The target is the alpha subunit of phenylalanyl-tRNA synthetase from Bacillales.

Target sequence: MKFTNTKIENIVVDFNRLTAVMEEHRFVLAGQWDYERVTYDYKFEVLQHVYYLRIRGVAVKGDIGGSHAEVKLLAPLLGKHYYPHGVEYGADETFPTNVLQKSEQLLQNIEKELEELAITE

Starting minibinder sequence: GSGYRLVSARLEGSRLMVELYNEAGLSEEEQRRRVNAVARRLMRRFRERGYYVPINVNGLKLFIMFKRDVPESERESFERMIREILEEV

Here is the predicted structure of the unmutated complex.
Amino acid sequence: MKFTNTKIENIVVDFNRLTAVMEEHRFVLAGQWDYERVTYDYKFEVLQHVYYLRIRGVAVKGDIGGSHAEVKLLAPLLGKHYYPHGVEYGADETFPTNVLQKSEQLLQNIEKELEELAITE
Amino acid sequence: GSGYRLVSARLEGSRLMVELYNEAGLSEEEQRRRVNAVARRLMRRFRERGYYVPINVNGLKLFIMFKRDVPESERESFERMIREILEEV
């Protein structure tokens, strides 16, 4: 599932400030680090099922290893973990109401905070 | 000082394998944040030395993947750099 109606997509934010906002909302940086891309994941555990709300970003100024990286955010994704095949983010996936509602609440709160931190030309 | 100790820094060909120990007994969430801070500082320090390397973090283990083999003589210099970073975080 892809969230195309948020204002999160294309916001540019300082990497340090972005990470602080995401971690405050219990998102975790993915364990694979490179200089250009960042991924933040929020894990849901509902009964026997695992879901991820994922927010990705791309460095547009500086790099992730530097002190002054600016990151452009991509559209948020929600996916279900299918053991052992991994997480599927397809458009035809269905989700529990509480996962959808929490995801929307998280994205609304994050959007508001990131808009205040947004870097504009 | 930070409650983290370097267990090992092993250089095998094009891979540097770093293992840390959590002396402070931090929660899993706090541990992850601090290990990520170490990884980011390593990426900066390696870039300053002319290396562009991805780093995989798995718990207290960091795997730095060089594009080419690195001489064993560099290991002590990398180990010193890691210890400096651990004093900062």

Every structure and every statement about binding here comes from prediction, not measurement.

We begin with Y52R, in a binder loop. For binding to the target, this substitution is predicted to be detrimental. The binder's Tyr52 rests against the target's Tyr35, and with arginine there, the binder can no longer be placed reliably. Trading an aromatic ring for a positive charge may suit that surface poorly. The starting design remains the incumbent, our best so far.

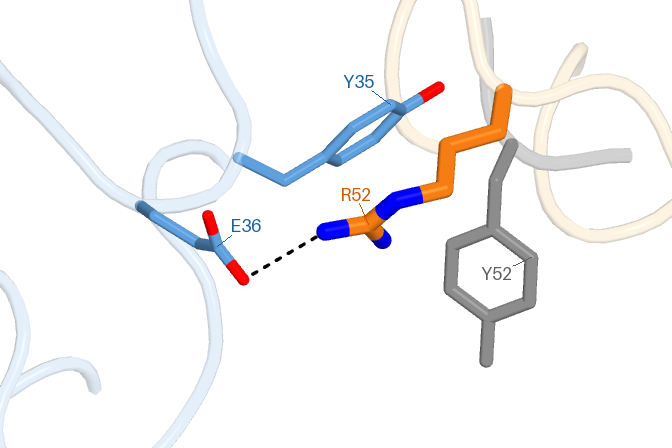
Y52R beside target Tyr35 and Glu36, with the old side chain gray, the new one orange and target residues blue, as in every close-up. Here and below, any dashes link polar atoms that lie close in one sampled model; the text counts only contacts that most of the models share.

With R32M/R47G, both in the binder's first helix, the predicted association with the target deteriorates sharply. Arg32 lies against target Val28, while Arg47 lies along target Tyr35 and forms a salt bridge with target Asp63. Glycine has no side chain to do either job, but the variant yields no trustworthy complex, and we cannot divide the blame between the substitutions.

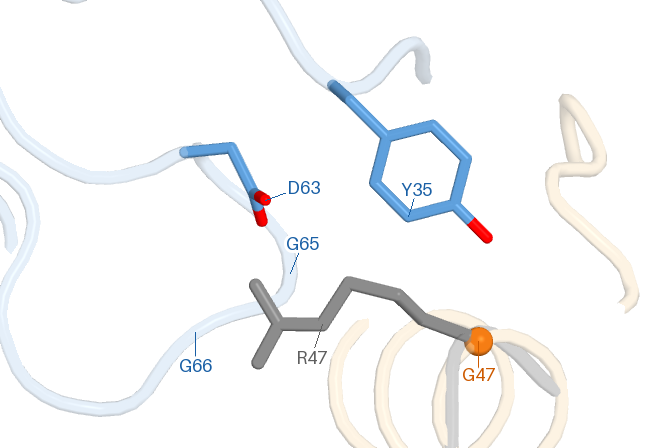
R47G laid onto the earlier design's pose, near target Tyr35 and Asp63.

Next we look at R44K, on the same helix, and the prediction is reduced binding. The binder's Arg44 sits against Gly65 in a target loop; where the lysine variant sits is uncertain. Since lysine keeps the positive charge, the broad, flat end of arginine may matter more here than charge alone.

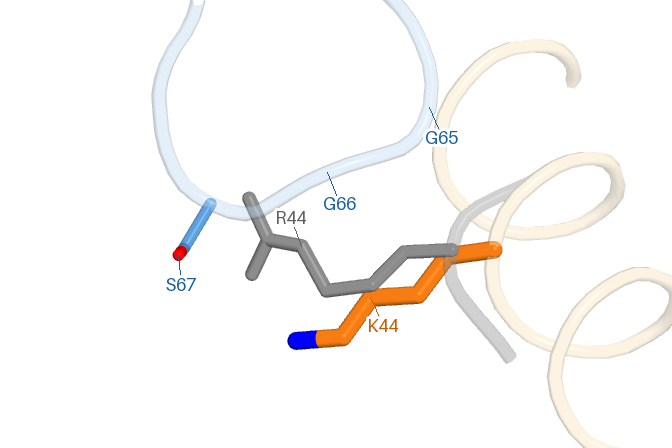
R44K next to target Gly65, Gly66 and Ser67.

The computed verdict on I55E is greatly reduced binding. Ile55, on the binder's third strand, makes a backbone-to-backbone hydrogen bond with target Trp33. Glutamate could in principle keep that bond, yet no dependable binding arrangement emerges. A likely reason is the cost of putting a charge where a hydrophobic side chain supports the strand.

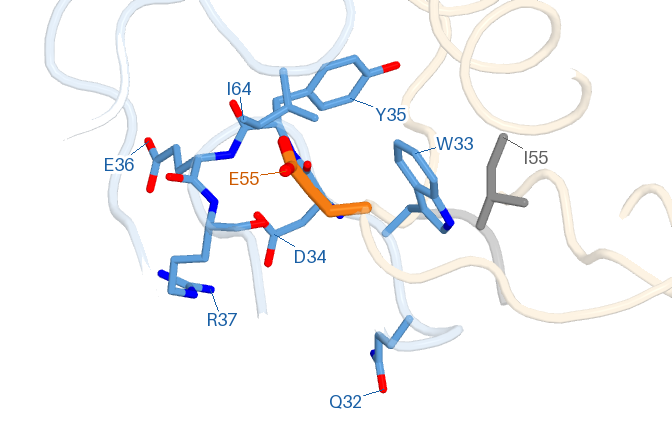
I55E superimposed on the earlier design's pose, with target Gln32 through Arg37 and Ile64.

The R33K/N56L variant's predicted affinity for the target decreases. In the incumbent, Arg33 on the helix leans on target Glu23, and Asn56 on the strand only grazes target Gly31 and Gln32. The variant's position is too uncertain for us to read new contacts, and either substitution could be responsible.

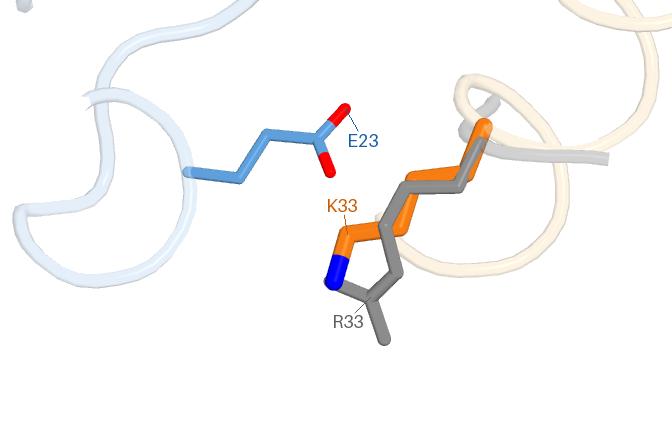
R33K alongside target Glu23.

Now take Y52M and its consequence for modelled complex formation: essentially no difference. Methionine in the binder's loop lies against target Tyr35 just as tyrosine does. Together with the arginine result, this suggests that a sizeable uncharged side chain is enough and the ring is optional. A tie leaves the incumbent in place, so Tyr52 stays.

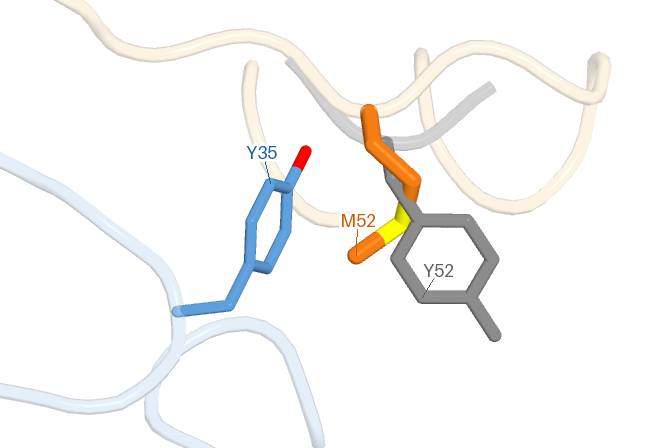
Y52M beside target Tyr35.

For binding to the target, R44H is predicted to be neutral. Histidine keeps the binder's contact with target Gly65 and adds a hydrogen bond to that residue's backbone. Histidine and arginine both offer a flat group that can donate hydrogen bonds, which may be why they suit this loop better than lysine. We keep Arg44.

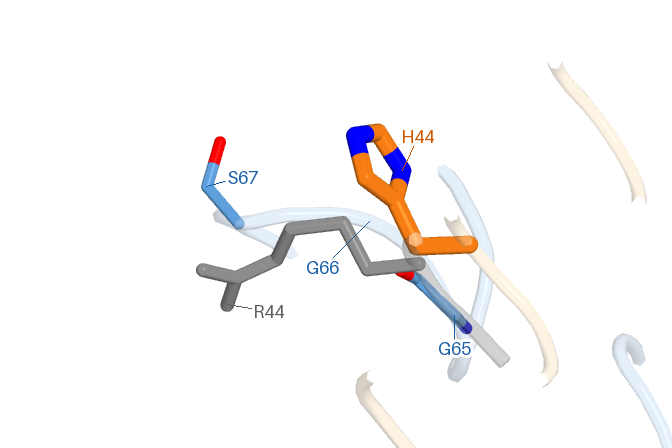
R44H with the target loop from Gly65 to Ser67.

With R47Y, the modelled association deteriorates severely, and the binder finds no convincing placement. Tyrosine might reproduce Arg47's contact with target Tyr35, but it cannot form the salt bridge to target Asp63. Because this substitution comes alone, it points to position 47 as important, probably for both the reach and the charge of arginine.

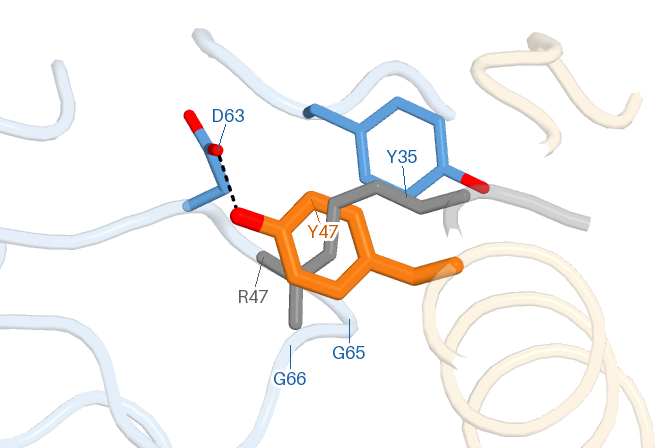
R47Y near target Tyr35, Asp63, Gly65 and Gly66.

We turn to A39R, where the predicted call is much weaker binding. Ala39 presents just a methyl group from the binder's helix to the ring of target Trp33. The arginine variant gives no reliable complex to inspect, but the natural inference is that a long, charged side chain does not fit where the helix approaches so closely.

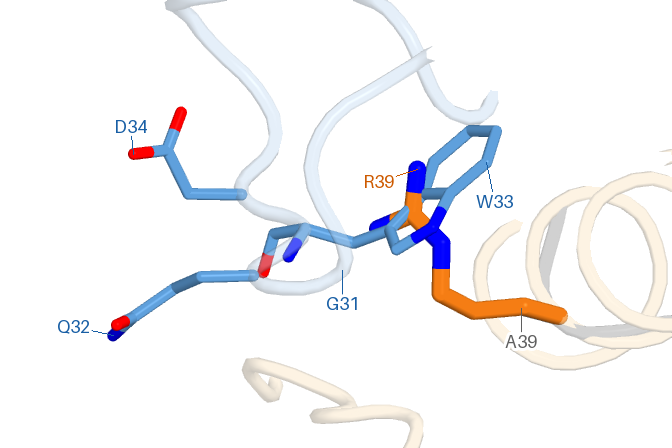
A39R overlaid on the earlier design's pose, with target Gly31 through Asp34.

The verdict on F46L, further along the helix, is a large loss of predicted binding. The binder's Phe46 hardly brushes target Tyr35, yet leucine leaves the docking unresolved. The contacts do not explain this. Perhaps the ring braces the binder's own fold, holding the interface residues in position.

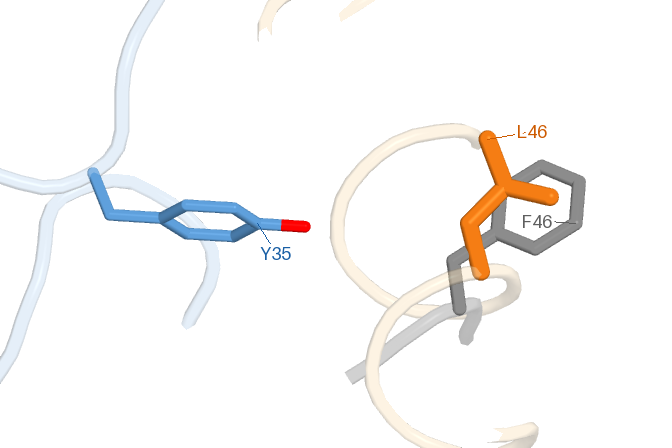
F46L near target Tyr35.

The R32E variant's expected affinity for the target falls. The binder's Arg32 rests on target Val28, plausibly through the hydrocarbon stretch of its side chain. Glutamate is shorter and oppositely charged, and without a credible model of the complex, we cannot tell which difference matters. The starting design is still the incumbent.

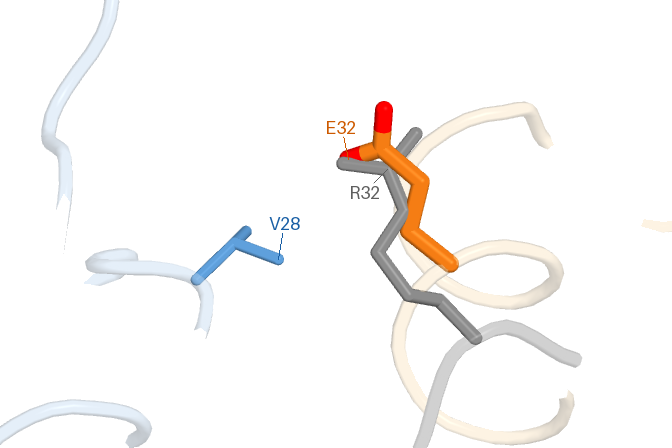
R32E beside target Val28.

Consider R40M/N56D and its consequence for complex formation: a predicted gain. On the helix, Arg40 contacts target Phe15 and Trp33 and hydrogen-bonds to target Asn16. Met40 gives up that bond, keeps the aromatic contacts and also reaches target Gly65. On the strand, Asp56 skims target Gly31 and Gln32 as lightly as asparagine does. A flexible, nonpolar side chain plausibly suits the aromatic patch better than a charged one, though this step alone cannot assign credit. Both substitutions enter the new incumbent.

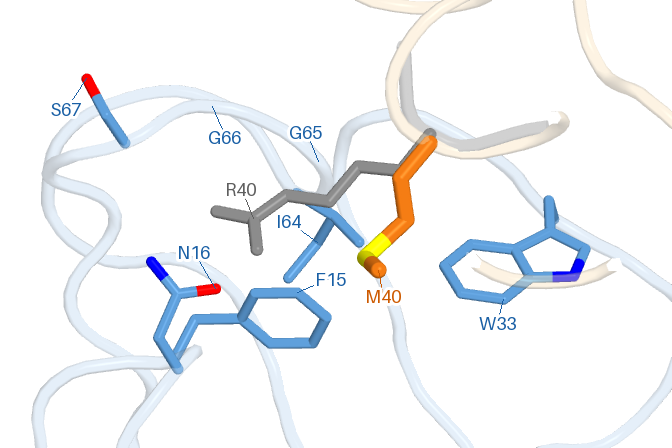
R40M among target Phe15, Asn16, Trp33 and Gly65.

For binding to the target, R33H/M43F is predicted to be strongly detrimental. In the new incumbent's helix, Arg33 touches target Glu23 and forms a salt bridge with it. Met43 spans target Trp33, Asp34 and Tyr35, with a backbone hydrogen bond to Tyr35. The variant has no well-defined bound position. Mostly uncharged histidine could lose the salt bridge, rigid phenylalanine could crowd the loop, or both.

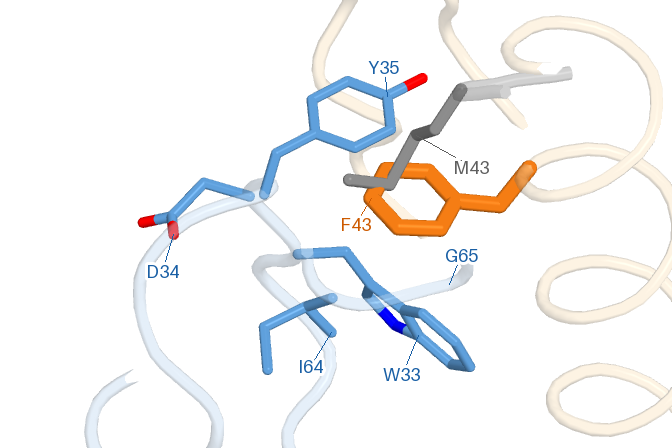
M43F with target Trp33, Asp34, Tyr35, Ile64 and Gly65.

With Y52R, now tried on this incumbent, the predicted association deteriorates again. This time we can inspect the contacts. The binder's Tyr52 lies on target Tyr35 and hydrogen-bonds to target Glu36; arginine keeps the Tyr35 contact and forms salt bridges with target Glu36 and Asp63. Those attractive-looking contacts do not account for the loss. Charge pairs may simply fail to repay the cost of shedding water and immobilizing arginine.

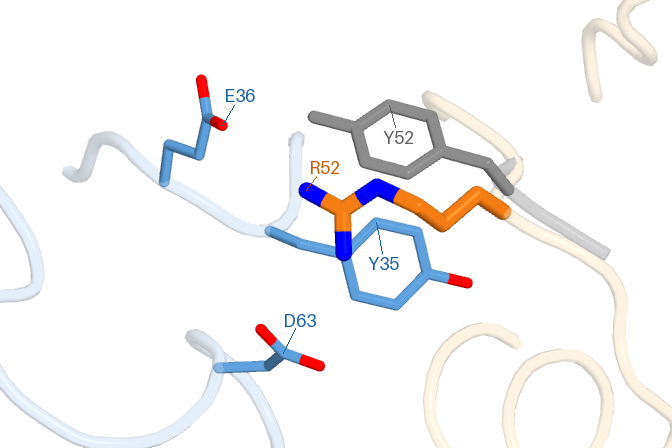
Y52R among target Tyr35, Glu36 and Asp63.

Next we look at P54T, and the prediction is enhanced binding. Pro54, on the binder's third strand, makes only glancing contact with target Trp33, whereas threonine settles against target Asp34. Elsewhere, binder Arg44 gains a hydrogen bond to the backbone of target Gly65, and binder Val53 exchanges its backbone hydrogen bond to target Tyr35 for packing against it. Threonine generally suits strands better than proline, so it may let this one fit more comfortably. Thr54 is carried forward.

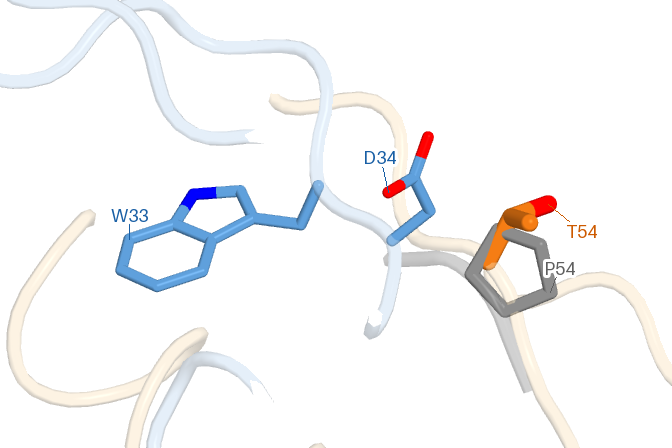
P54T next to target Trp33 and Asp34.

The computed verdict on N36D/I55L is reduced binding. On the helix, Asn36 hydrogen-bonds to the backbone of target Leu29 and to target Trp33, which it also rests against. Asp36 merely touches Leu29, consistent with losing the amide's hydrogen-bond donor. Leu55 preserves the strand's backbone bond to Trp33. Meanwhile, binder Arg32 picks up a bond to the Leu29 backbone, and binder Val57 loses its packing against target Gly31. Aspartate is a plausible cause, but leucine may contribute, and neither is kept.

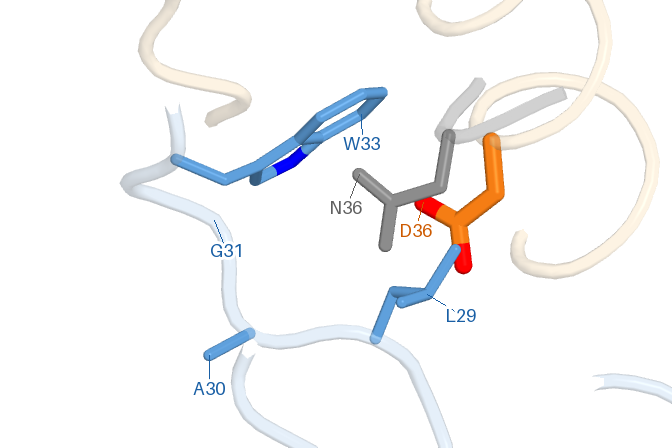
N36D with target Leu29, Ala30, Gly31 and Trp33.

The V57I variant's predicted affinity for the target increases. At this strand position, both valine and isoleucine sit against target Gly31 and pair with its backbone, so the contacts alone do not explain the gain. Isoleucine keeps the branched shape that strands favor, and its extra carbon may fill the space more snugly. Ile57 joins the incumbent.

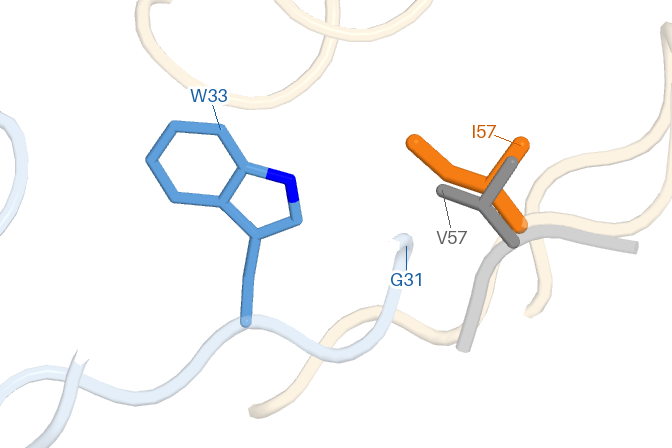
V57I beside target Gly31 and Trp33.

Now take R47S and its consequence for complex formation: a predicted loss. Serine on the binder's helix still touches target Tyr35, but the salt bridge to target Asp63 disappears, as does binder Thr54's contact with target Asp34. As with tyrosine and glycine at this position, the result fits a need for a long, positive side chain. Arg47 stays.

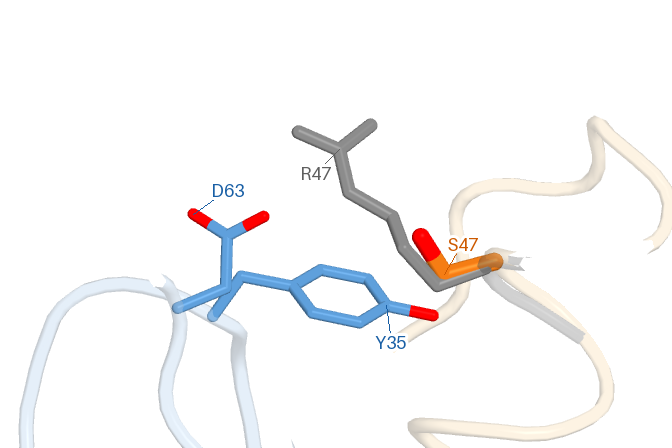
R47S near target Tyr35 and Asp63.

For binding to the target, D56N is predicted to be neutral. It restores the binder's original asparagine, and either residue makes only marginal contact with target Gly31 and Gln32. This suggests that R40M supplies the gain of the earlier pair, although the neighboring strand residues have since changed. The incumbent keeps Asp56.

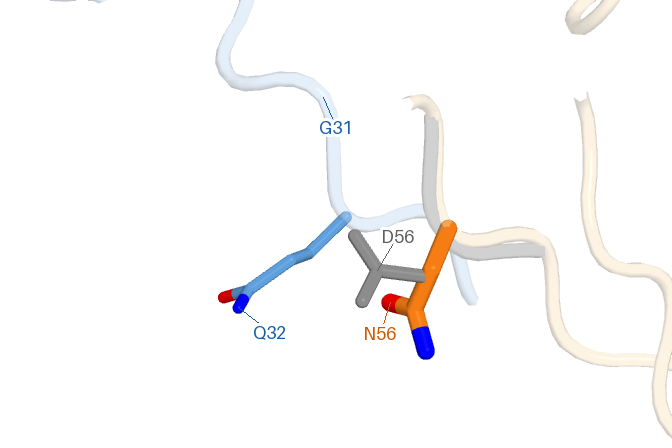
D56N alongside target Gly31 and Gln32.

The best design overall carries R40M/P54T/N56D/V57I. It is predicted to bind far better than the starting design, and its interface is modelled with confidence.

Final sequence: GSGYRLVSARLEGSRLMVELYNEAGLSEEEQRRRVNAVAMRLMRRFRERGYYVTIDINGLKLFIMFKRDVPESERESFERMIREILEEV

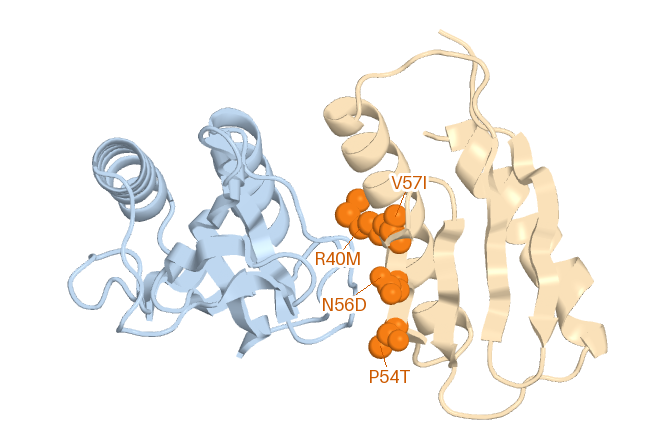
The whole final complex, with the target pale blue, the binder pale orange and the side chains that differ from the start as orange spheres.

So what does this target want? The predictions favor a binder that holds the target loop around Gly31, Trp33 and Tyr35 with both a helix and a strand. On the binder's helix, they favor a hydrogen-bonding amide at Asn36, a small side chain at Ala39, and flexible nonpolar ones at Met40 and Met43, all gathered around target Trp33. Arg47 supplies the reach and charge for target Asp63, and either arginine or histidine at 44 suits target Gly65. Toward the helix's other end, Arg32 covers target Val28, and Glu29, never varied, pairs with target Arg26.

On the binder's strand, the predictions favor threonine over proline at 54, and isoleucines at 55 and 57, whose backbones pair with target Trp33 and Gly31. Position 56 accepts aspartate or asparagine, and loop position 52 accepts tyrosine or methionine against target Tyr35.

In the binder, the predictions argue against arginine at 39 or 52, glutamate at 32 or 55, lysine at 44, and giving up Arg47. They also favor keeping Phe46, even though it scarcely meets the target.